A nanobody against a DUF86 domain-containing protein

The surface covered by this nanobody lay mostly on helices, with a short loop at one edge, and mixed aromatic and aliphatic side chains with several acidic ones. It belonged to a DUF86 domain-containing protein from an uncultured Selenomonas species. All structures and binding outcomes described here came from computational prediction, not from measurement.

Target sequence: MIISERDAHILQKMTQHCDEIYETLQYFGATKEEFLGNSICHGAACMEFQLVGEGIKLLSRNILGNGPEVPWNRIQEMGDFIGTQYYNADFEKIWDRIHEDIPVLREYCANLLKENNYEIIRVSPIPRK

Starting nanobody: QVKLEESGGGLVQAGGSLRLSCAASERLSSLSSVAWFRQAPGAEREFVAVIYLGAPFTYYADSVKGRFTISRDNAKVTVYLQMNNLKREDTAVYFCAVGPAGKDFEKEEDYDYWGQGTQVTVSS

Backbone model:
């Protein structure tokens, strides 16, 4: 599928935000217990998740239709919930989306970028100490 | 039907290093995770490490953090476990396993394909 430069930029940002979720988890030791119990950890990861969801809203609709196996609605709805009702967030459900849904979306975005000769923006590991 | 073959095991002195390899019979989906488990004689199989193939996520059991490193070869269907500063308690059969990336990456039940194992023996 051929994509516009605008959509390519959105896809690049979305894959970067996906990777920032995992870099955040890695910084705090990658455990579910740490994610659920550490507000710095889940706060940072949730911000990146919300930004992935905002990217979905900006993409041309044919890109969404070309990837029907991507859980677009579930990711977008969770991002909207984070942005509007964070006080009531269910971090177990967010943990599930991070590990079950985000990989599917990230793969689709990365493959579409590669098919169109766009680079994947690399996320540097957060320095220890 | 994915087949997994571990290699790189053997006898090593305490404080030494080994590098295990897990070769898959075909390319693995980037939606997959690859894990290492180990089983000492008379013990239950335990989680060692996991890597996501499509995201920069790795996780290690507390007993191996800082000593073991899981990695992959993006050009081939091979996952590695670099084991440094080996201890007698690391003696076990090491298994690689492949399953979908998911929330239960430490659990044996979430892995669909298993290798036959490679023996690692750490001598004093």

Residues are numbered sequentially along each chain, without an antibody numbering scheme. At the start, the binder's CDR1 loop lay against target Pro103 and Glu107. CDR2 covered target Tyr22 and its surroundings, and CDR3 reached target Trp95, Asp96 and His99. Each trial made substitutions in the parent, meaning the leading design at that point, and was judged against it.

Trial 1, S32N/D104N, was predicted to leave binding about the same. Neither binder position, in CDR1 and CDR3 respectively, held a steady contact with the target before or after. Elsewhere, binder Lys103 gained a salt bridge to target Asp96, while binder Phe57 lost touch with target Leu25. The starting design remained the parent.

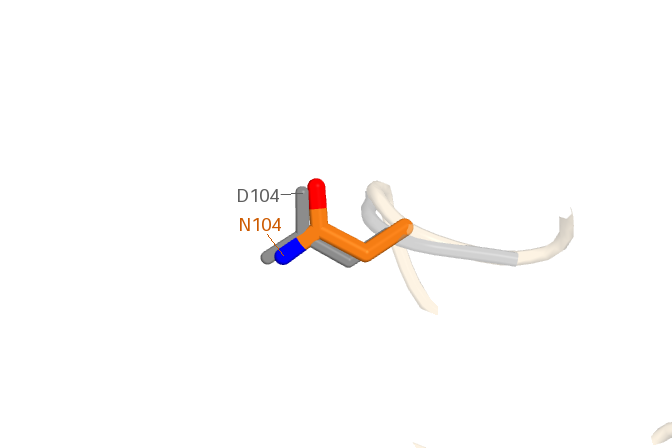
D104N is shown with the old side chain in gray and the new in orange; target residues, blue in these close-ups, are too distant to appear here. Dashes in these pictures mark polar contacts in a single prediction; the description keeps to bonds found in a majority of the models.

In trial 2, F57G/F105L was predicted to weaken binding greatly, and the variant could not be placed reliably on the target. Binder Phe57 had rested against target Tyr22, Leu25, Ala30 and His99, and binder Phe105 against target Trp95 and His99. Glycine has no side chain and leucine no flat ring, so the loss of aromatic packing was a likely cause. Both substitutions were discarded.

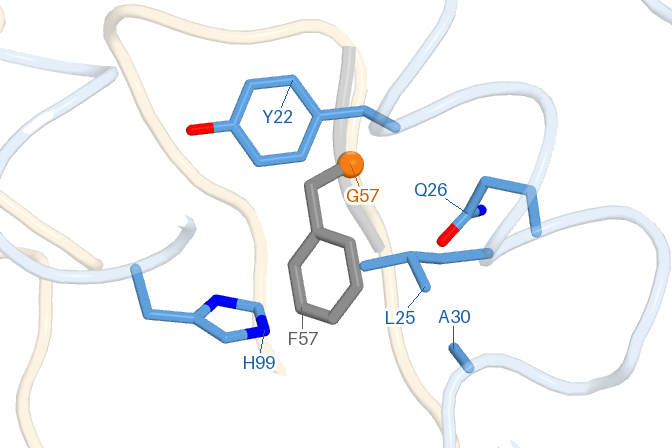
F57G is overlaid on the parent's pose, with target Tyr22, Leu25, Gln26, Ala30 and His99.

Trial 3 introduced L31A/Y59N, which was predicted to strengthen binding. In CDR1, binder Leu31 had touched target Pro103 and Glu107, whereas alanine kept only Pro103. In CDR2, binder Tyr59 had leaned on target Ala30 and Thr31, a loop that asparagine only grazed. Binder Ser30 also lost its hydrogen bond to target Glu107. Smaller side chains may have let the loops settle more comfortably, but the contacts did not explain the gain. This variant became the parent.

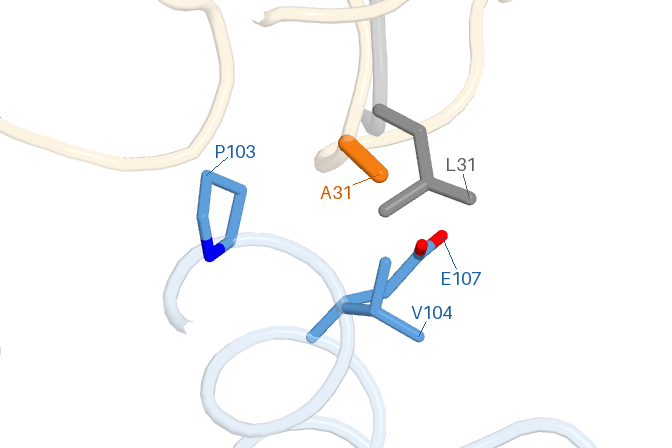
L31A is shown with target Pro103, Val104 and Glu107.

For L53W/P100R, in trial 4, the prediction was much stronger binding. Binder position 53 had no steady target contact as leucine or tryptophan. Binder Pro100 had none either, and its arginine replacement merely brushed target Val104, while binder Lys103 lost a salt bridge to target Glu100. These contacts could not account for so large a gain. Added positive charge near an acidic surface, or a change in CDR3 shape on losing proline, may have contributed. Both substitutions were carried forward.

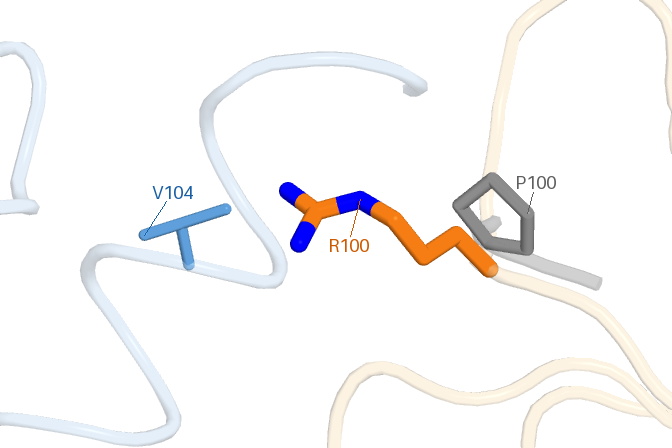
P100R is shown beside target Val104.

Trial 5 tested S29R/T58I and gave a predicted strengthening of binding. Binder Ser29 had hydrogen-bonded to target Glu107; arginine lay against that glutamate and formed a salt bridge, a natural match for an acidic side chain. Binder Ala31 gained a backbone hydrogen bond to the same residue. At binder position 58, isoleucine gave up threonine's side-chain hydrogen bond to target Gln26 but preserved the backbone one. The firmer hold on Glu107 plausibly helped, and the pair joined the parent.

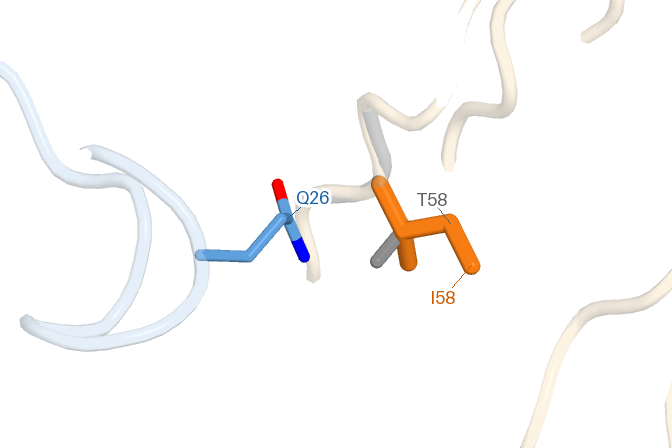
T58I is shown with target Gln26.

With S30G/F105W in trial 6, binding was predicted to strengthen. Binder residue 30 held target Glu107 through a backbone hydrogen bond, which glycine retained. Binder Phe105 by then touched only target Trp95, and the broader tryptophan ring reached His99 as well. That wider coverage may have outweighed the loss of hydrogen bonds from binder Lys65 and Gly102 to the backbones of target Gly29 and His99, respectively. The variant took over as parent.

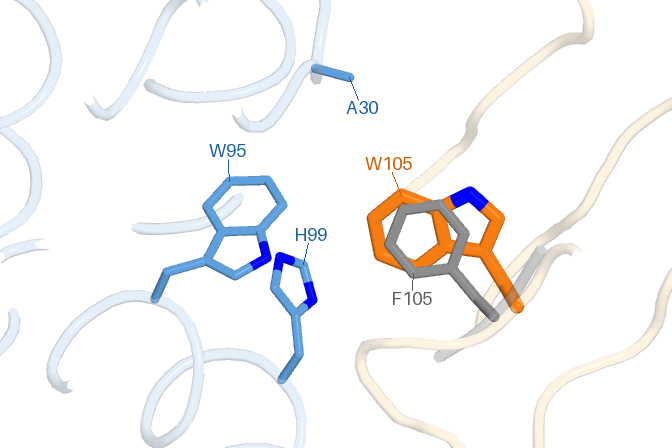
F105W is shown with target Ala30, Trp95 and His99.

Trial 7, Y52D/F57Y, was predicted to weaken binding sharply and yielded no trustworthy complex. Binder Tyr52 had lain against target Tyr22 and hydrogen-bonded to His99. Aspartate removed that ring and brought negative charge toward an already acidic surface. Tyrosine at binder position 57 added a hydroxyl where phenylalanine had fitted among largely nonpolar neighbours. Either could have done the damage, and neither was kept.

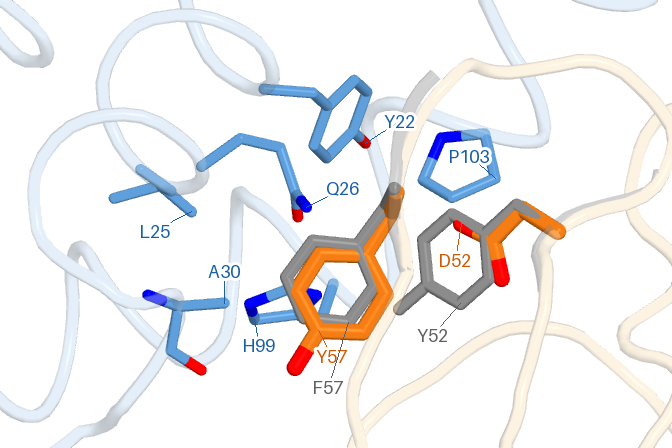
Y52D/F57Y is overlaid on the parent's pose, with target Tyr22, Leu25, Gln26, Ala30, His99 and Pro103.

A31W/K103R, in trial 8, brought a large predicted weakening of binding, with the binder's position left uncertain. Binder Ala31 had nestled against target Pro103, Val104 and Glu107, probably leaving little room for tryptophan. Binder Lys103 had lain along target Asp96 and Glu100, and arginine preserved its charge but altered its shape. Crowding at position 31 seemed the simpler, though unproven, explanation. The parent was retained.

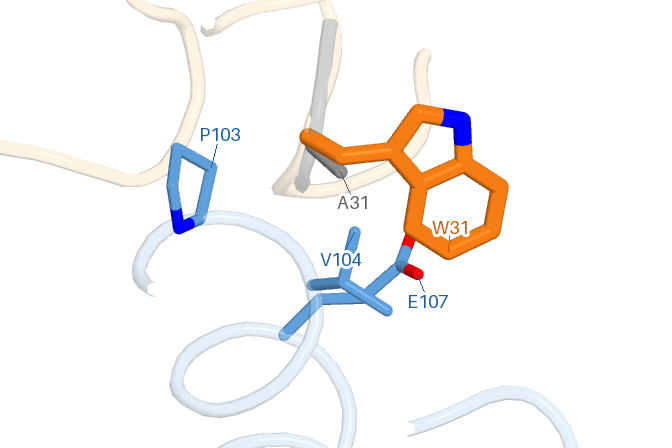
A31W is overlaid on the parent's pose, with target Pro103, Val104 and Glu107.

Trial 9 made R27S/R100F, and predicted binding was far weaker, without a dependable placement. Binder Arg27 had sat near the like charge of target Lys114, so serine might have relieved some repulsion. Binder Arg100, however, by now hydrogen-bonded to the backbone of target Glu100, which a phenylalanine side chain cannot do. The pair also removed positive charge, and it was set aside.

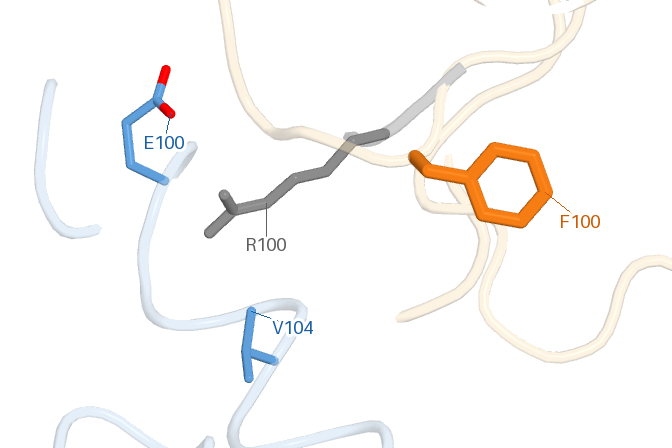
R100F is overlaid on the parent's pose, with target Glu100 and Val104.

In trial 10, P56N/R100Y was predicted to weaken binding severely, and no reliable arrangement emerged. Binder Pro56 had fitted against target Asp19, Tyr22 and Glu23, and its ring probably stiffened CDR2 in a way asparagine could not. Tyrosine at binder position 100 lacked arginine's charge. Both aromatic replacements there had fared badly, but each came with another substitution. The parent stayed.

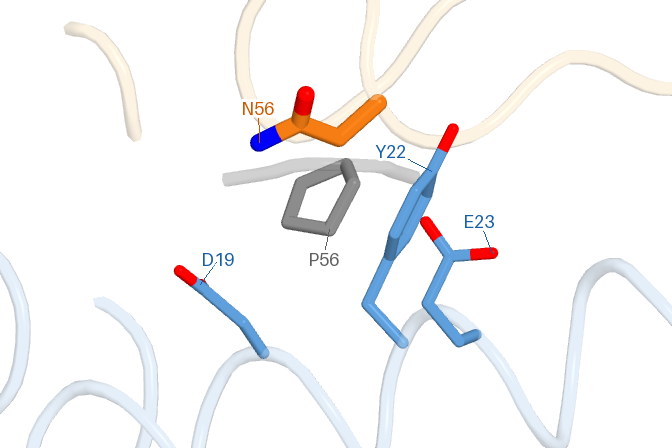
P56N is shown with target Asp19, Tyr22 and Glu23.

Trial 11 combined P56E/N59L, for a steep predicted weakening of binding. Binder Glu56 formed a salt bridge with target Arg106, but lost proline's contacts with Tyr22 and Glu23 and sat against the like-charged Asp19. Binder Leu59 touched target Ala30 without the hydrogen bond that asparagine had by then made to its backbone. Some packing appeared elsewhere in CDR2, yet binder Arg29 lost its salt bridge to target Glu107 and binder Ala31 left target Pro103. The binder had apparently shifted at CDR1's expense, and the variant was dropped.

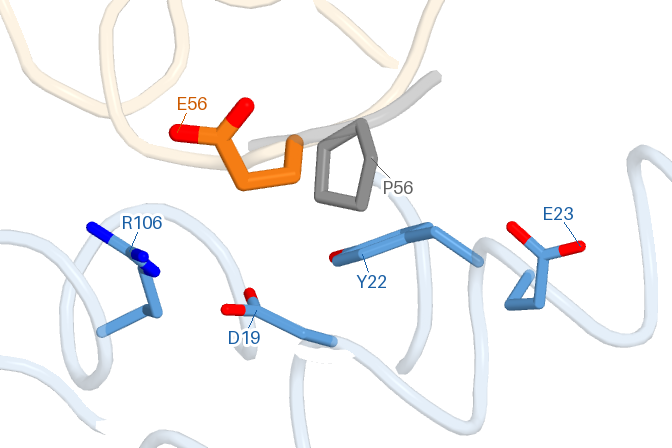
P56E is shown with target Asp19, Tyr22, Glu23 and Arg106.

Much weaker binding was predicted for A55G/G102K in trial 12. Binder Ala55 had touched target Tyr22, whereas glycine only skimmed Asp19 and Arg106. Binder Lys102 lay against target Glu100, which glycine had scarcely reached, and binder Lys103 gained a salt bridge to target Asp96. These gains may have been outweighed by the lost methyl contact or by altered flexibility in either loop. Neither substitution was adopted.

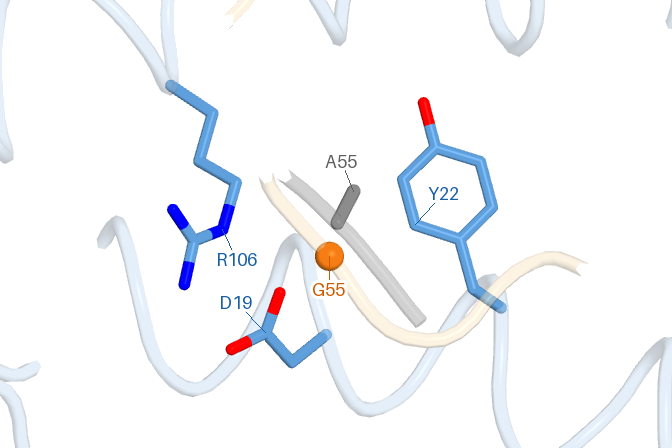
A55G is shown with target Asp19, Tyr22 and Arg106.

Trial 13, Y52L/I58M, was predicted to weaken binding greatly, leaving no credible complex. Leucine at binder position 52 offered neither a ring for target Tyr22 nor a hydroxyl for His99, a deficiency it shared with aspartate. Binder Ile58 had bonded to target Gln26 through its backbone, which methionine could in principle also do. Suspicion therefore fell more on the lost tyrosine, and the parent was unchanged.

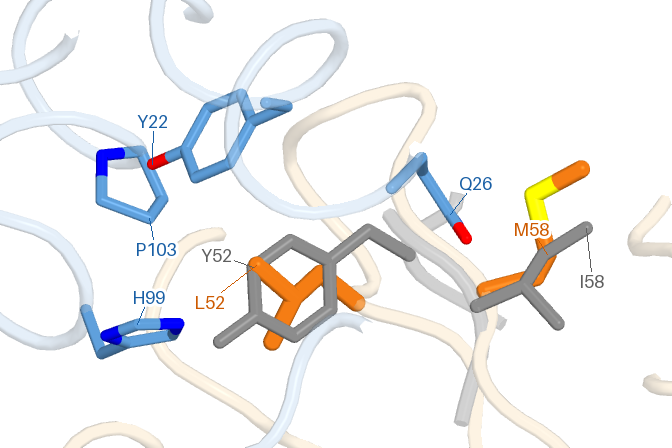
Y52L/I58M is overlaid on the parent's pose, with target Tyr22, Gln26, His99 and Pro103.

In trial 14, R29H/G54W weakened predicted binding markedly, and the binder could not be positioned with any certainty. Histidine, shorter and mostly neutral, was a poor stand-in for binder Arg29 in the salt bridge to target Glu107. Binder Gly54 had come close enough to target Arg106 for a backbone hydrogen bond, so tryptophan probably crowded the spot. The pair was discarded.

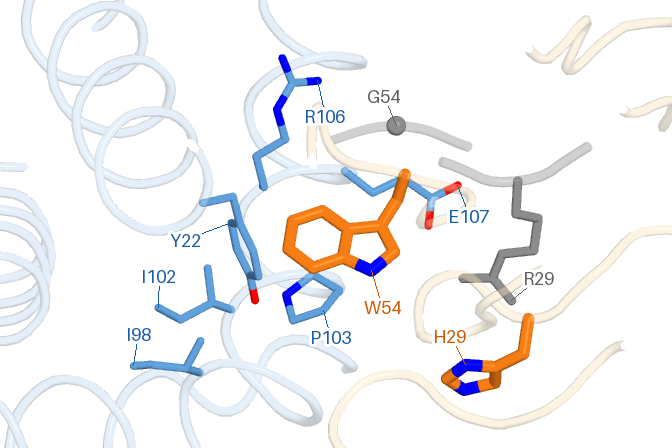
R29H/G54W is overlaid on the parent's pose, with target Tyr22, Ile98, Ile102, Pro103, Arg106 and Glu107.

Trial 15 tried G30S/E106D, which was predicted to weaken binding by a wide margin. Binder Ser30 kept the backbone hydrogen bond to target Glu107 and added packing there. Binder position 106 made no steady contact in either form, although binder Lys103 lost its contact with target Asp96. These small differences left the size of the drop unexplained, and the parent stood.

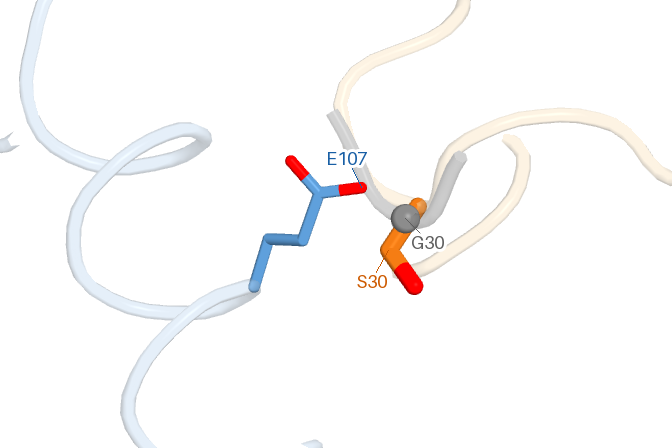
G30S is shown with target Glu107.

The best design overall was the one from trial 6, carrying S29R/S30G/L31A/L53W/T58I/Y59N/P100R/F105W. It was predicted to bind far more strongly than the starting nanobody, with a confidently modelled interface.

Final nanobody: QVKLEESGGGLVQAGGSLRLSCAASERLRGASSVAWFRQAPGAEREFVAVIYWGAPFINYADSVKGRFTISRDNAKVTVYLQMNNLKREDTAVYFCAVGRAGKDWEKEEDYDYWGQGTQVTVSS

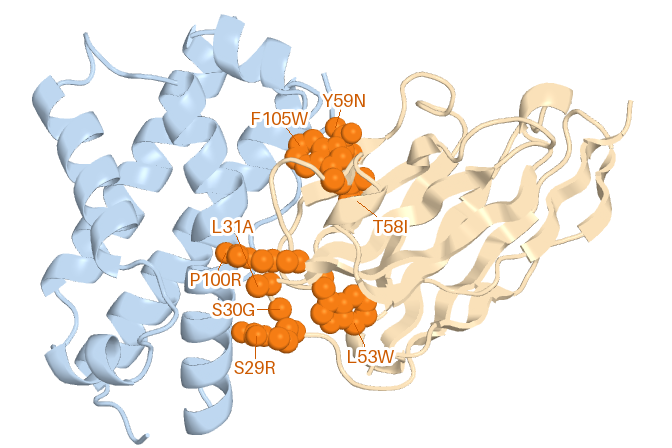
The whole final complex shows the target in pale blue, the binder in pale orange and the side chains that differ from the start as orange spheres.

Because substitutions came in pairs, preferences at single positions remained inferences. In CDR2, the predictions favored binder Tyr52 and Phe57 against target Tyr22 and His99, with compact Gly54, Ala55 and Pro56 between them and Asn59 bonding to the target loop. In CDR1, they favored Arg29 opposite target Glu107, followed by small residues at 30 and 31. In CDR3, they favored Arg100 and Lys103 near target Glu100 and Asp96, and tryptophan at 105 over target Trp95 and His99. Binder Trp53 and Ile58 accompanied gains without a clear side-chain role. The changes to avoid, by these predictions, were stripping the interface's aromatic rings, replacing binder Pro56, Arg29 or Arg100, and putting bulk at binder positions 31 or 54, even though no single one of these was tested alone.